A phenylalanine sits on a strand of the target, flanked by an isoleucine and, two places along, a leucine, in a sheet rich in nonpolar side chains. The target is a gp53-like domain-containing protein from Citrobacter portucalensis, possibly a single domain of it.

Target sequence: GSQLGQLPGMDLFSSTIAGTGEKAIPDFNTGTGIFILKWGVIAAAPTGGGDVTTRFQTPFPNKCLRVFAIADYEPGTGNVMYIAVNNSTLQLDKFISRYAGTANYTSGVYFALGY

Starting binder, a 94-residue minibinder: SEDELSFEGGEREYRVSPKQLKQLLKILKQFLKMLMEQARETGPEELIQQIRDFKEMLDEIKKQIKKHGVPGEEELMEEIEEMQEEIEEFLESQ

This is the structural model for those sequences.
């Protein structure tokens, strides 16, 4: 499904939006971000299934608050498929996810927020 | 308000841009709508848990806004609290 080829709202950052990227909302006093957005692609599950690790281009300096993930949709399956993100173990530089549902999913995208 | 419009005279008055924060909130509202729609259609506990976690993320966002002293903070807080109320109503309906 091409619906998931672009993260929602990324057209609001038109000069910087691509398949993978990072953008800070600056605090002009400190020069660091009050919030940082990161986005990109989640690779297909390995043969046999299981967890997929995704690394950010650069680590969050302080905290990764949340990762949202959307799986590519496989038409005709009868269910909306999704990606489960292990948010209890978010790290500054990476996150762990797993595809859920039928075996036809091969890719996904993510959006991460932190500071 | 008109104070926000008057600062277009060139010099920055704000430690943090209110426009960029409003854009962030718009993105978050779009994600929340997507999560809630998927959870209503299928109802998997993992999606419902993501919505609970979204509410917790909103608490952290409020803390960051307060810490940095953003102009228009009250309006931003109200928008965030509206999202949290919408989440509560959704979770009660499940």
């Amino acid at each position: 499904g091409s619906q998931l080829g672009q993260l929602p709202g990324m057209d609001l950052f038109s000069s910087t939006i691509a398949g993978t990227g990072e953008k800070a909302i600056p605090d002009f006093n400190t020069g660091t971000g009050i919030f940082i957005l990161k986005w990109g692609v989640i690779a297909a599950a390995p043969t046999g299934g299981g967890d997929v690790t995704t690394r950010f281009q650069t680590p969050f300096p302080n905290k990764c608050l949340r990762v949202f993930a959307i799986a590519d949709y496989e038409p005709g399956t009868g269910n909306v498929m999704y990606i489960a993100v292990n948010n209890s173990t978010l790290q500054l530089d990476k996150f762990i996810s797993r595809y859920a549902g039928t075996a036809n999913y091969t890719s996904g995208v993510y959006f991460a927020l932190g500071y | 308000s008109e104070d926000e419009l008057s600062f277009e005279g060139g010099e920055r008055e704000y430690r943090v841009s209110p426009k960029q924060l409003k854009q962030l909130l718009k993105i978050l509202k779009q994600f929340l709508k997507m999560l809630m729609e998927q959870a209503r259609e299928t109802g998997p506990e993992e999606l419902i848990q993501q919505i609970r976690d979204f509410k917790e993320m909103l608490d952290e966002i409020k803390k960051q806004i307060k810490k940095h002293g953003v102009p228009g903070e009250e309006e931003l807080m109200e928008e965030i609290e509206e999202m949290q109320e919408e989440i509560e109503e959704f979770l009660e309906s499940q």

That residue is the target's Phe35, and the binder lays its first two helices across the surrounding sheet. All structures and binding effects here are computed, not measured, and may be mistaken. Each trial mutates the baseline, the best binder so far, and is compared with it.

## Trial 1: Position 68

His68Ile replaces a helix 2 histidine that hydrogen-bonds to the target's Asp27 and rests against its Ile34. The mutation is predicted to destabilize the complex and is discarded. No reliable binding arrangement emerges, perhaps because isoleucine offers the aspartate no polar partner.

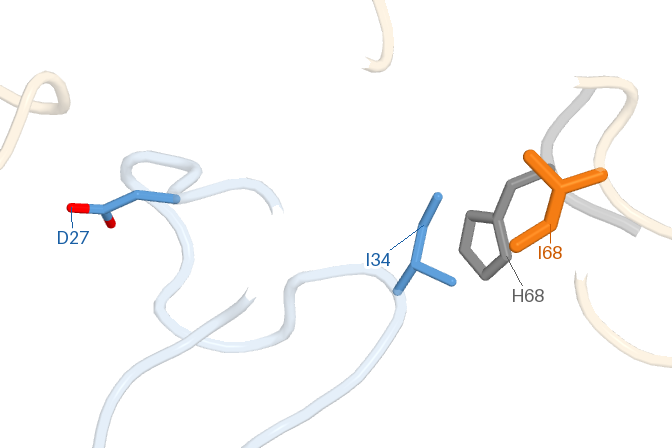
His68Ile beside the target's Asp27 and Ile34, with the old side chain gray, the new one orange and target residues blue. The close-ups each come from a single predicted structure, whose polar contacts are dashed; only those that persist from model to model count as bonds in the text.

## Trial 2: Positions 12 and 30

Arg12Leu/Gln30Asn changes a loop arginine with no lasting target contact and a helix 1 glutamine that grazes the target's Pro8 and Gly9. Predicted stability is essentially unchanged, so the baseline stays. Leu12 remains uninvolved and Asn30 settles against the target's Pro8, a peripheral contact apparently worth little.

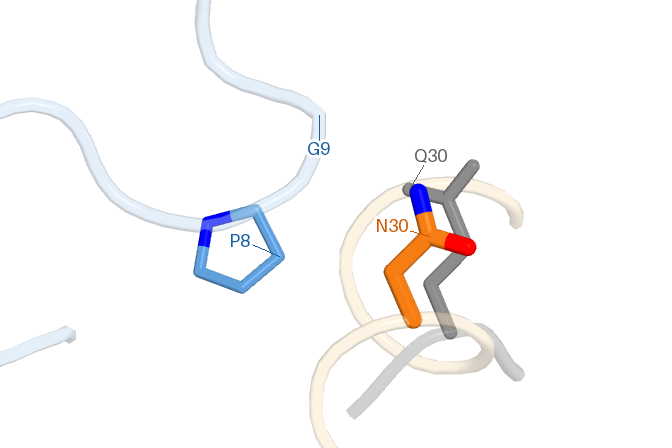
Gln30Asn near the target's Pro8 and Gly9.

## Trial 3: Positions 68 and 77

His68Ile/Met77Phe again removes the histidine facing the target's Asp27 and Ile34, and alters a helix 3 methionine outside the interface. The pair is computed to be unfavorable and is dropped. Its placement is uncertain, and the histidine's loss could suffice to explain this, as in trial 1.

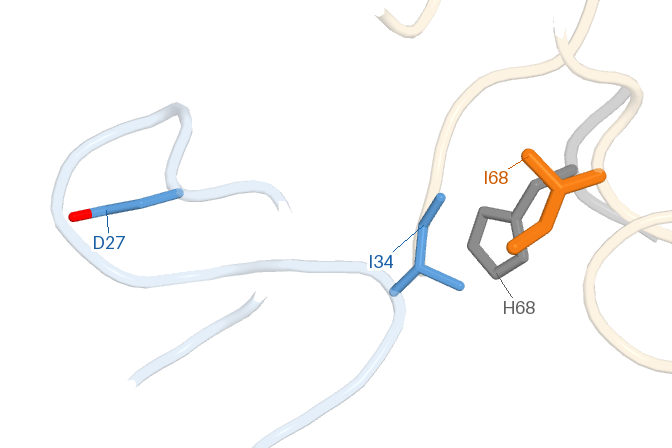
His68Ile with the target's Asp27 and Ile34.

## Trial 4: Positions 53 and 64

Asp53Glu/Gln64Met alters helix 2. The aspartate brushes the target's Arg66 and Asn87, while the glutamine hydrogen-bonds to the backbone of the target's Ile34 and lies against Phe35 and Tyr115. The prediction is a destabilized complex, and neither mutation is kept. The binder finds no dependable position. Methionine's inability to donate that hydrogen bond is a plausible cause, though the longer acid may contribute.

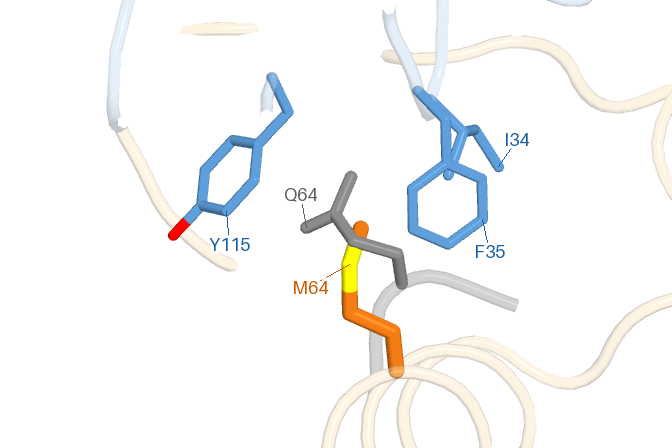
Gln64Met among the target's Ile34, Phe35 and Tyr115.

## Trial 5: Positions 20 and 23

In helix 1, Gln20Ile/Gln23Trp replaces one glutamine touching the target's Ile25 and another skimming its Leu12 and Phe13. The computed effect is about neutral, and the baseline stands. Ile20 still meets Ile25, and Trp23 covers the target's Phe13 and Leu37. Contacts with the target's Val80, Tyr82 and Ile83 disappear, however, which may cancel the added nonpolar packing.

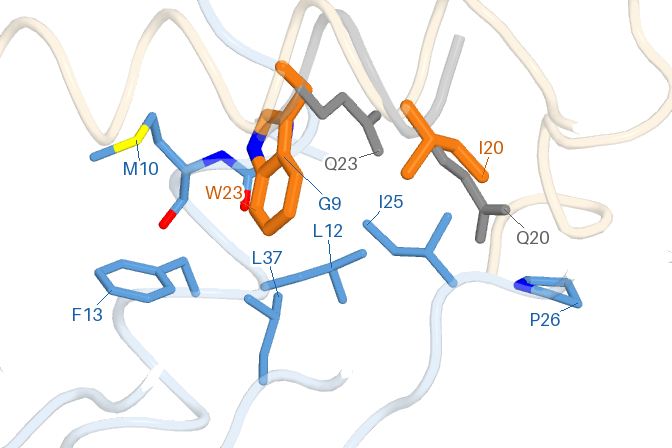
Gln20Ile/Gln23Trp with the target's Leu12, Phe13, Ile25 and Leu37.

## Trial 6: Positions 61 and 64

Ile61Val/Gln64Arg changes two helix 2 residues that touch the target's Phe35. The isoleucine also reaches the target's Leu113, and the glutamine its Tyr115 and Ile34 backbone. Together they are predicted to stabilize the complex, and become part of the baseline. Val61 keeps Phe35 but releases Leu113, while Arg64 preserves the glutamine's contacts. Arginine may suit this spot because it can donate a hydrogen bond while lying along aromatic rings, but neither mutation is tested alone.

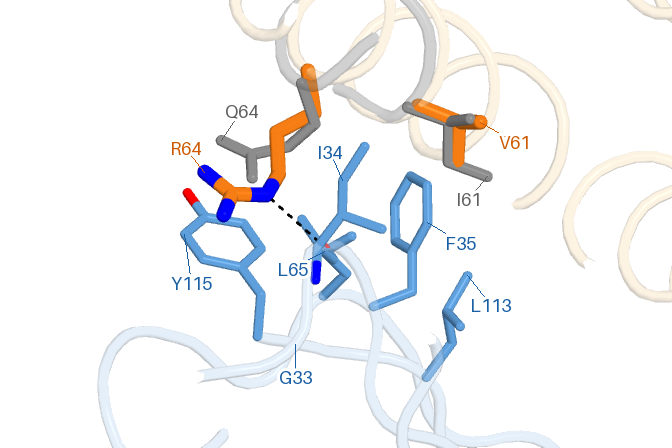
Ile61Val/Gln64Arg with the target's Ile34, Phe35, Leu113 and Tyr115.

## Trial 7: Positions 15 and 21

Arg15Glu/Leu21Ala affects a loop arginine, which touches the target's Asn29 and forms a backbone-to-backbone hydrogen bond with its Phe28, and a helix 1 leucine lying on the target's Ile25 and Phe35. This combination is computed to be unfavorable and is set aside. Glu15 only grazes the target's Pro26 and Phe28, and Ala21 makes no lasting contact. Lost nonpolar packing probably matters, although the charge reversal could too.

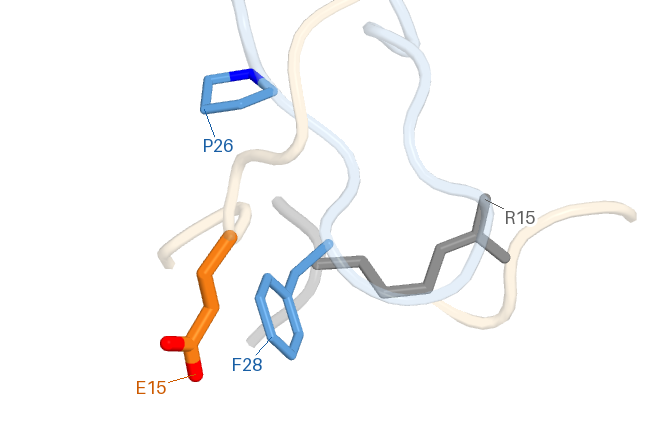
Arg15Glu near the target's Pro26 and Phe28.

## Trial 8: Positions 53 and 64

Asp53Gln/Arg64Leu replaces an aspartate now salt-bridged to the target's Arg66, along with the arginine that meets the target's Ile34 backbone, Phe35 and Tyr115. The variant is predicted to destabilize the complex severely and is rejected. No credible bound structure results. Glutamine lacks the charge for the salt bridge and leucine lacks a side-chain hydrogen-bond donor, so either loss could be responsible.

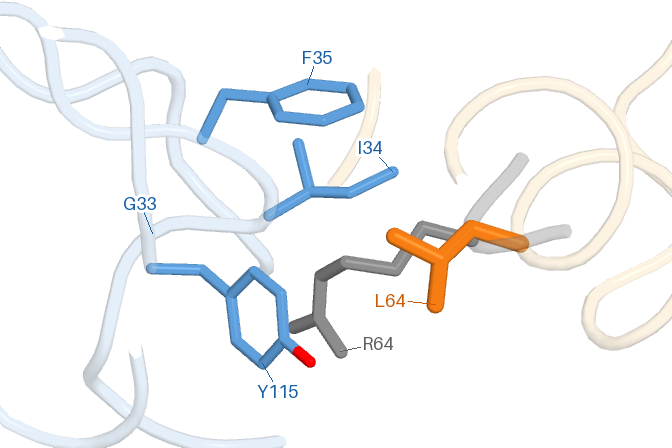
Arg64Leu with the target's Ile34, Phe35 and Tyr115.

## Trial 9: Positions 15 and 30

Arg15Ala/Gln30Ala trims the loop arginine beside the target's Phe28 and Asn29, and the glutamine that now touches the target's Pro8 and hydrogen-bonds to its Gly9 backbone. Computed stability hardly moves, leaving the baseline in place. Neither alanine holds a contact, though the binder's Gln20 gains a hydrogen bond to the target's Asp27 backbone. Both old side chains seem dispensable, which points to Leu21Ala or the introduced negative charge as the problem in trial 7.

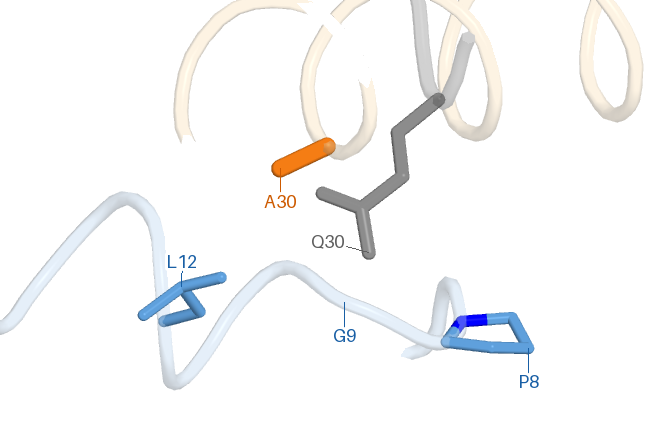
Gln30Ala near the target's Pro8, Gly9 and Leu12.

## Trial 10: Positions 34 and 54

Met34Phe/Phe54Gln changes a helix 1 methionine resting on the target's Ile70 and a helix 2 phenylalanine resting on the target's Phe68. It is computed to be highly unfavorable and goes no further. The binder cannot be placed with confidence. A polar amide may fit poorly against the target's aromatic ring, or the rigid new phenylalanine may crowd Ile70.

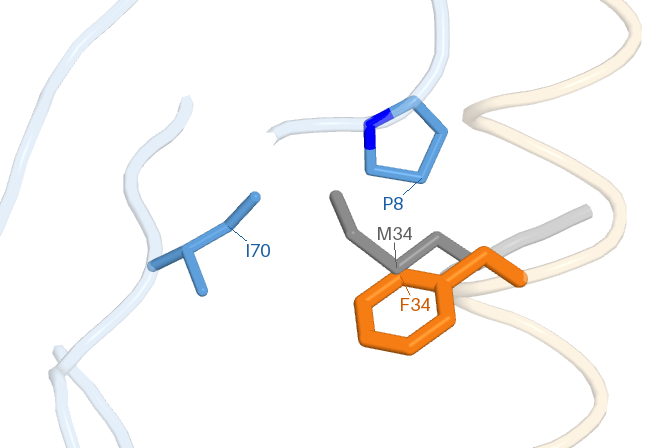
Met34Phe beside the target's Pro8 and Ile70.

## Trial 11: Position 20

Gln20Ala shortens the helix 1 residue that touches the target's Ile25. The mutation is predicted to stabilize the complex and joins the baseline. Ala20 retains that contact. Elsewhere the binder's Asp53 gains a hydrogen bond to the target's Asn87, and the binder's Leu24 loses touch with the target's Leu37. Alanine favors helices and spares a nonpolar surface an amide. Small size may also count, since isoleucine here, alongside Gln23Trp, brings no gain.

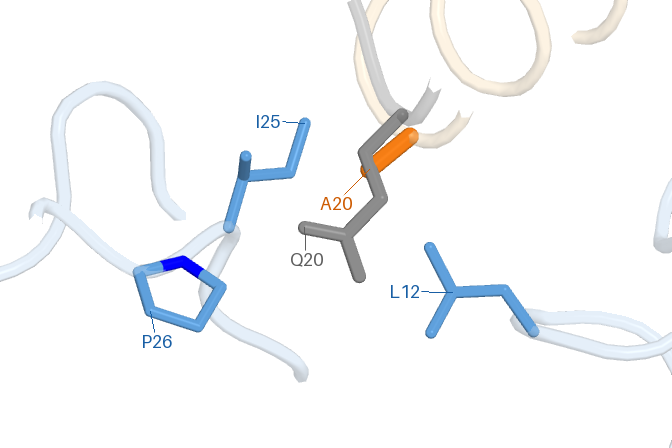
Gln20Ala with the target's Leu12, Ile25 and Pro26.

## Trial 12: Positions 41 and 70

Glu41Gln/Val70Tyr alters a helix 1 glutamate and a loop valine that lightly touch the target's Val80 and Ile34, respectively. The computed effect is unfavorable, so the baseline is retained. Neither new residue engages the target, and the hydrogen bond from the binder's Asp53 to the target's Asn87 is lost. The local contacts do not explain this result.

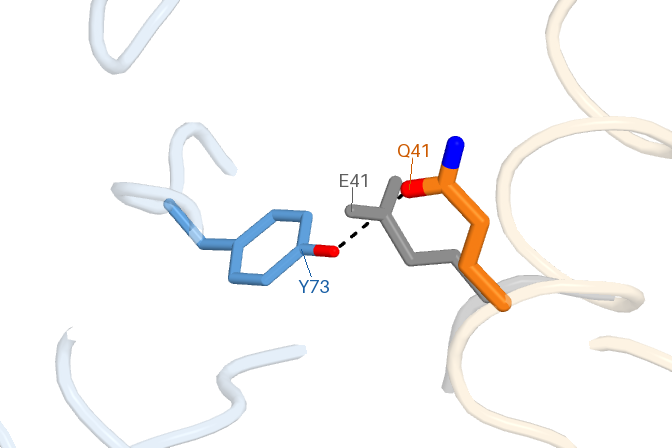
Glu41Gln near the target's Tyr73.

## Trial 13: Positions 31 and 54

Phe31Ile/Phe54Met replaces two rings that contact the target's Phe68, the first also touching its Ile70 and Phe111. The pair is computed to be favorable and is carried forward. Ile31 meets the target's Phe13, Phe68 and Phe111, Met54 stays on Phe68, and the binder's Gln50 now reaches that ring too. Aliphatic side chains may fit this aromatic patch more closely, though the credit cannot be divided. Unlike the glutamine of trial 10, methionine keeps position 54 nonpolar.

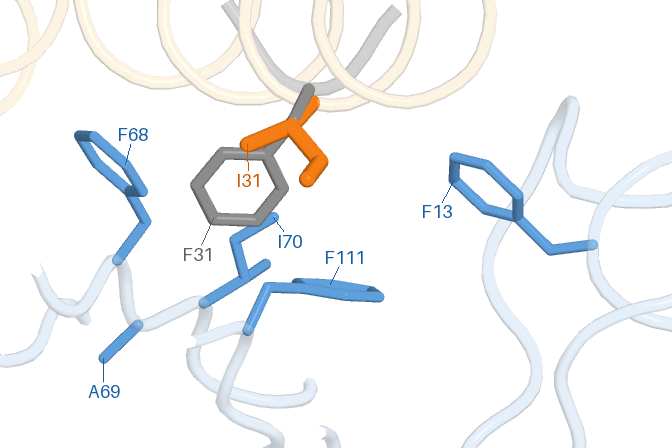
Phe31Ile among the target's Phe13, Phe68, Ile70 and Phe111.

## Trial 14: Position 28

Leu28Arg replaces a helix 1 leucine in marginal contact with the target's Leu113. A strong destabilization of the complex is predicted, and the leucine stays. No convincing bound arrangement is found. Arginine probably forces a long, charged side chain into nonpolar surroundings, disturbing the interface or the binder's own core.

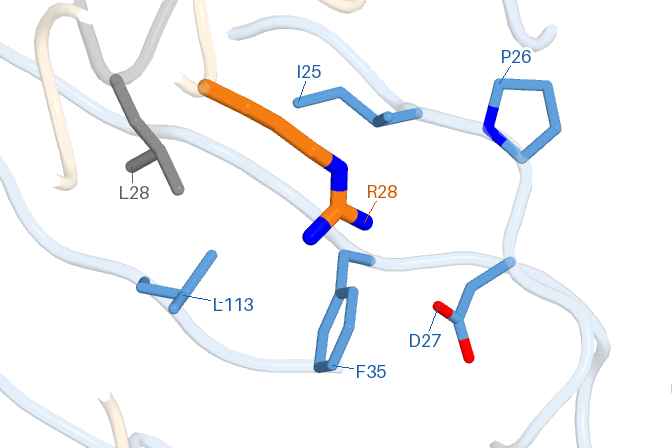
Leu28Arg with the target's Ile25, Phe35 and Leu113.

## Trial 15: Positions 28 and 68

Leu28Arg/His68Leu changes both the leucine near the target's Leu113 and the histidine that meets its Asp27 and Ile34. The variant is computed to be strongly unfavorable and is discarded. Its placement is again unreliable. Leu28Arg alone has a similarly large effect, so little can be inferred about His68Leu.

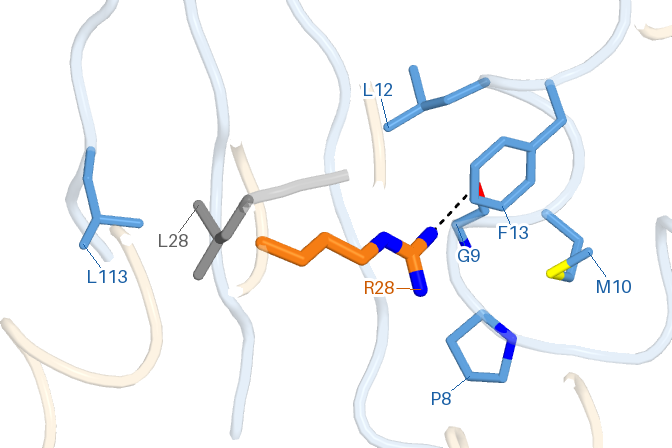
Leu28Arg with the target's Leu12, Phe13 and Leu113.

## Trial 16: Positions 17 and 79

Ser17Asp/Glu79Thr changes a loop serine and a helix 3 glutamate, neither in sustained contact with the target. Predicted stability stays about level, and the baseline is unchanged. The new residues also remain out of contact, which likely explains their tolerance.

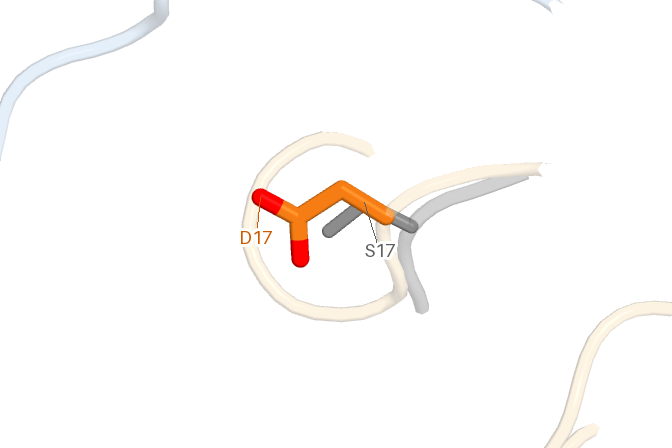
Ser17Asp, with no target residue close enough to be drawn.

## What the predictions favor

The best design comes from trial 13 and carries Gln20Ala/Phe31Ile/Phe54Met/Ile61Val/Gln64Arg. It is predicted to form a far more stable complex than the starting binder, with a confidently modelled interface.

Final sequence: SEDELSFEGGEREYRVSPKALKQLLKILKQILKMLMEQARETGPEELIQQIRDMKEMLDEVKKRIKKHGVPGEEELMEEIEEMQEEIEEFLESQ

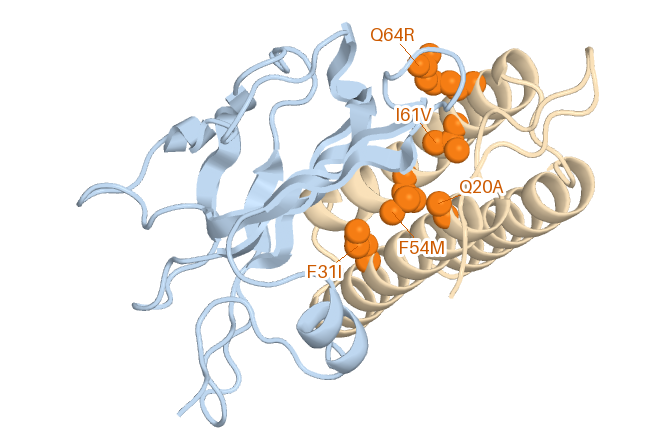
The final complex, with the target pale blue, the binder pale orange and side chains that differ from the start as orange spheres.

The predictions favor a nonpolar center built from aliphatic side chains. The binder's Leu21, Leu24 and Val61 cover the target's Phe35, with a small Ala20 beside the target's Ile25. The binder's Ile31, Met54 and Met57 gather on the target's Phe68, and its Met34 lies on the target's Ile70.

Around this center, the models favor specific polar partners. These are the binder's His68 for the target's Asp27, a donor such as Arg64 for the target's Ile34 backbone, and Asp53 beside the target's Arg66 and Asn87. The evidence for positions 53 and 64 comes only from paired mutations.

The clearest changes to avoid are arginine at binder position 28 and isoleucine in place of His68. With less certainty, the predictions also disfavor a nonpolar residue at 64, replacing Asp53, shrinking Leu21, and a polar residue at 54 or a ring at 34. Substitutions away from the interface are often tolerated, but none tried there brings a predicted gain.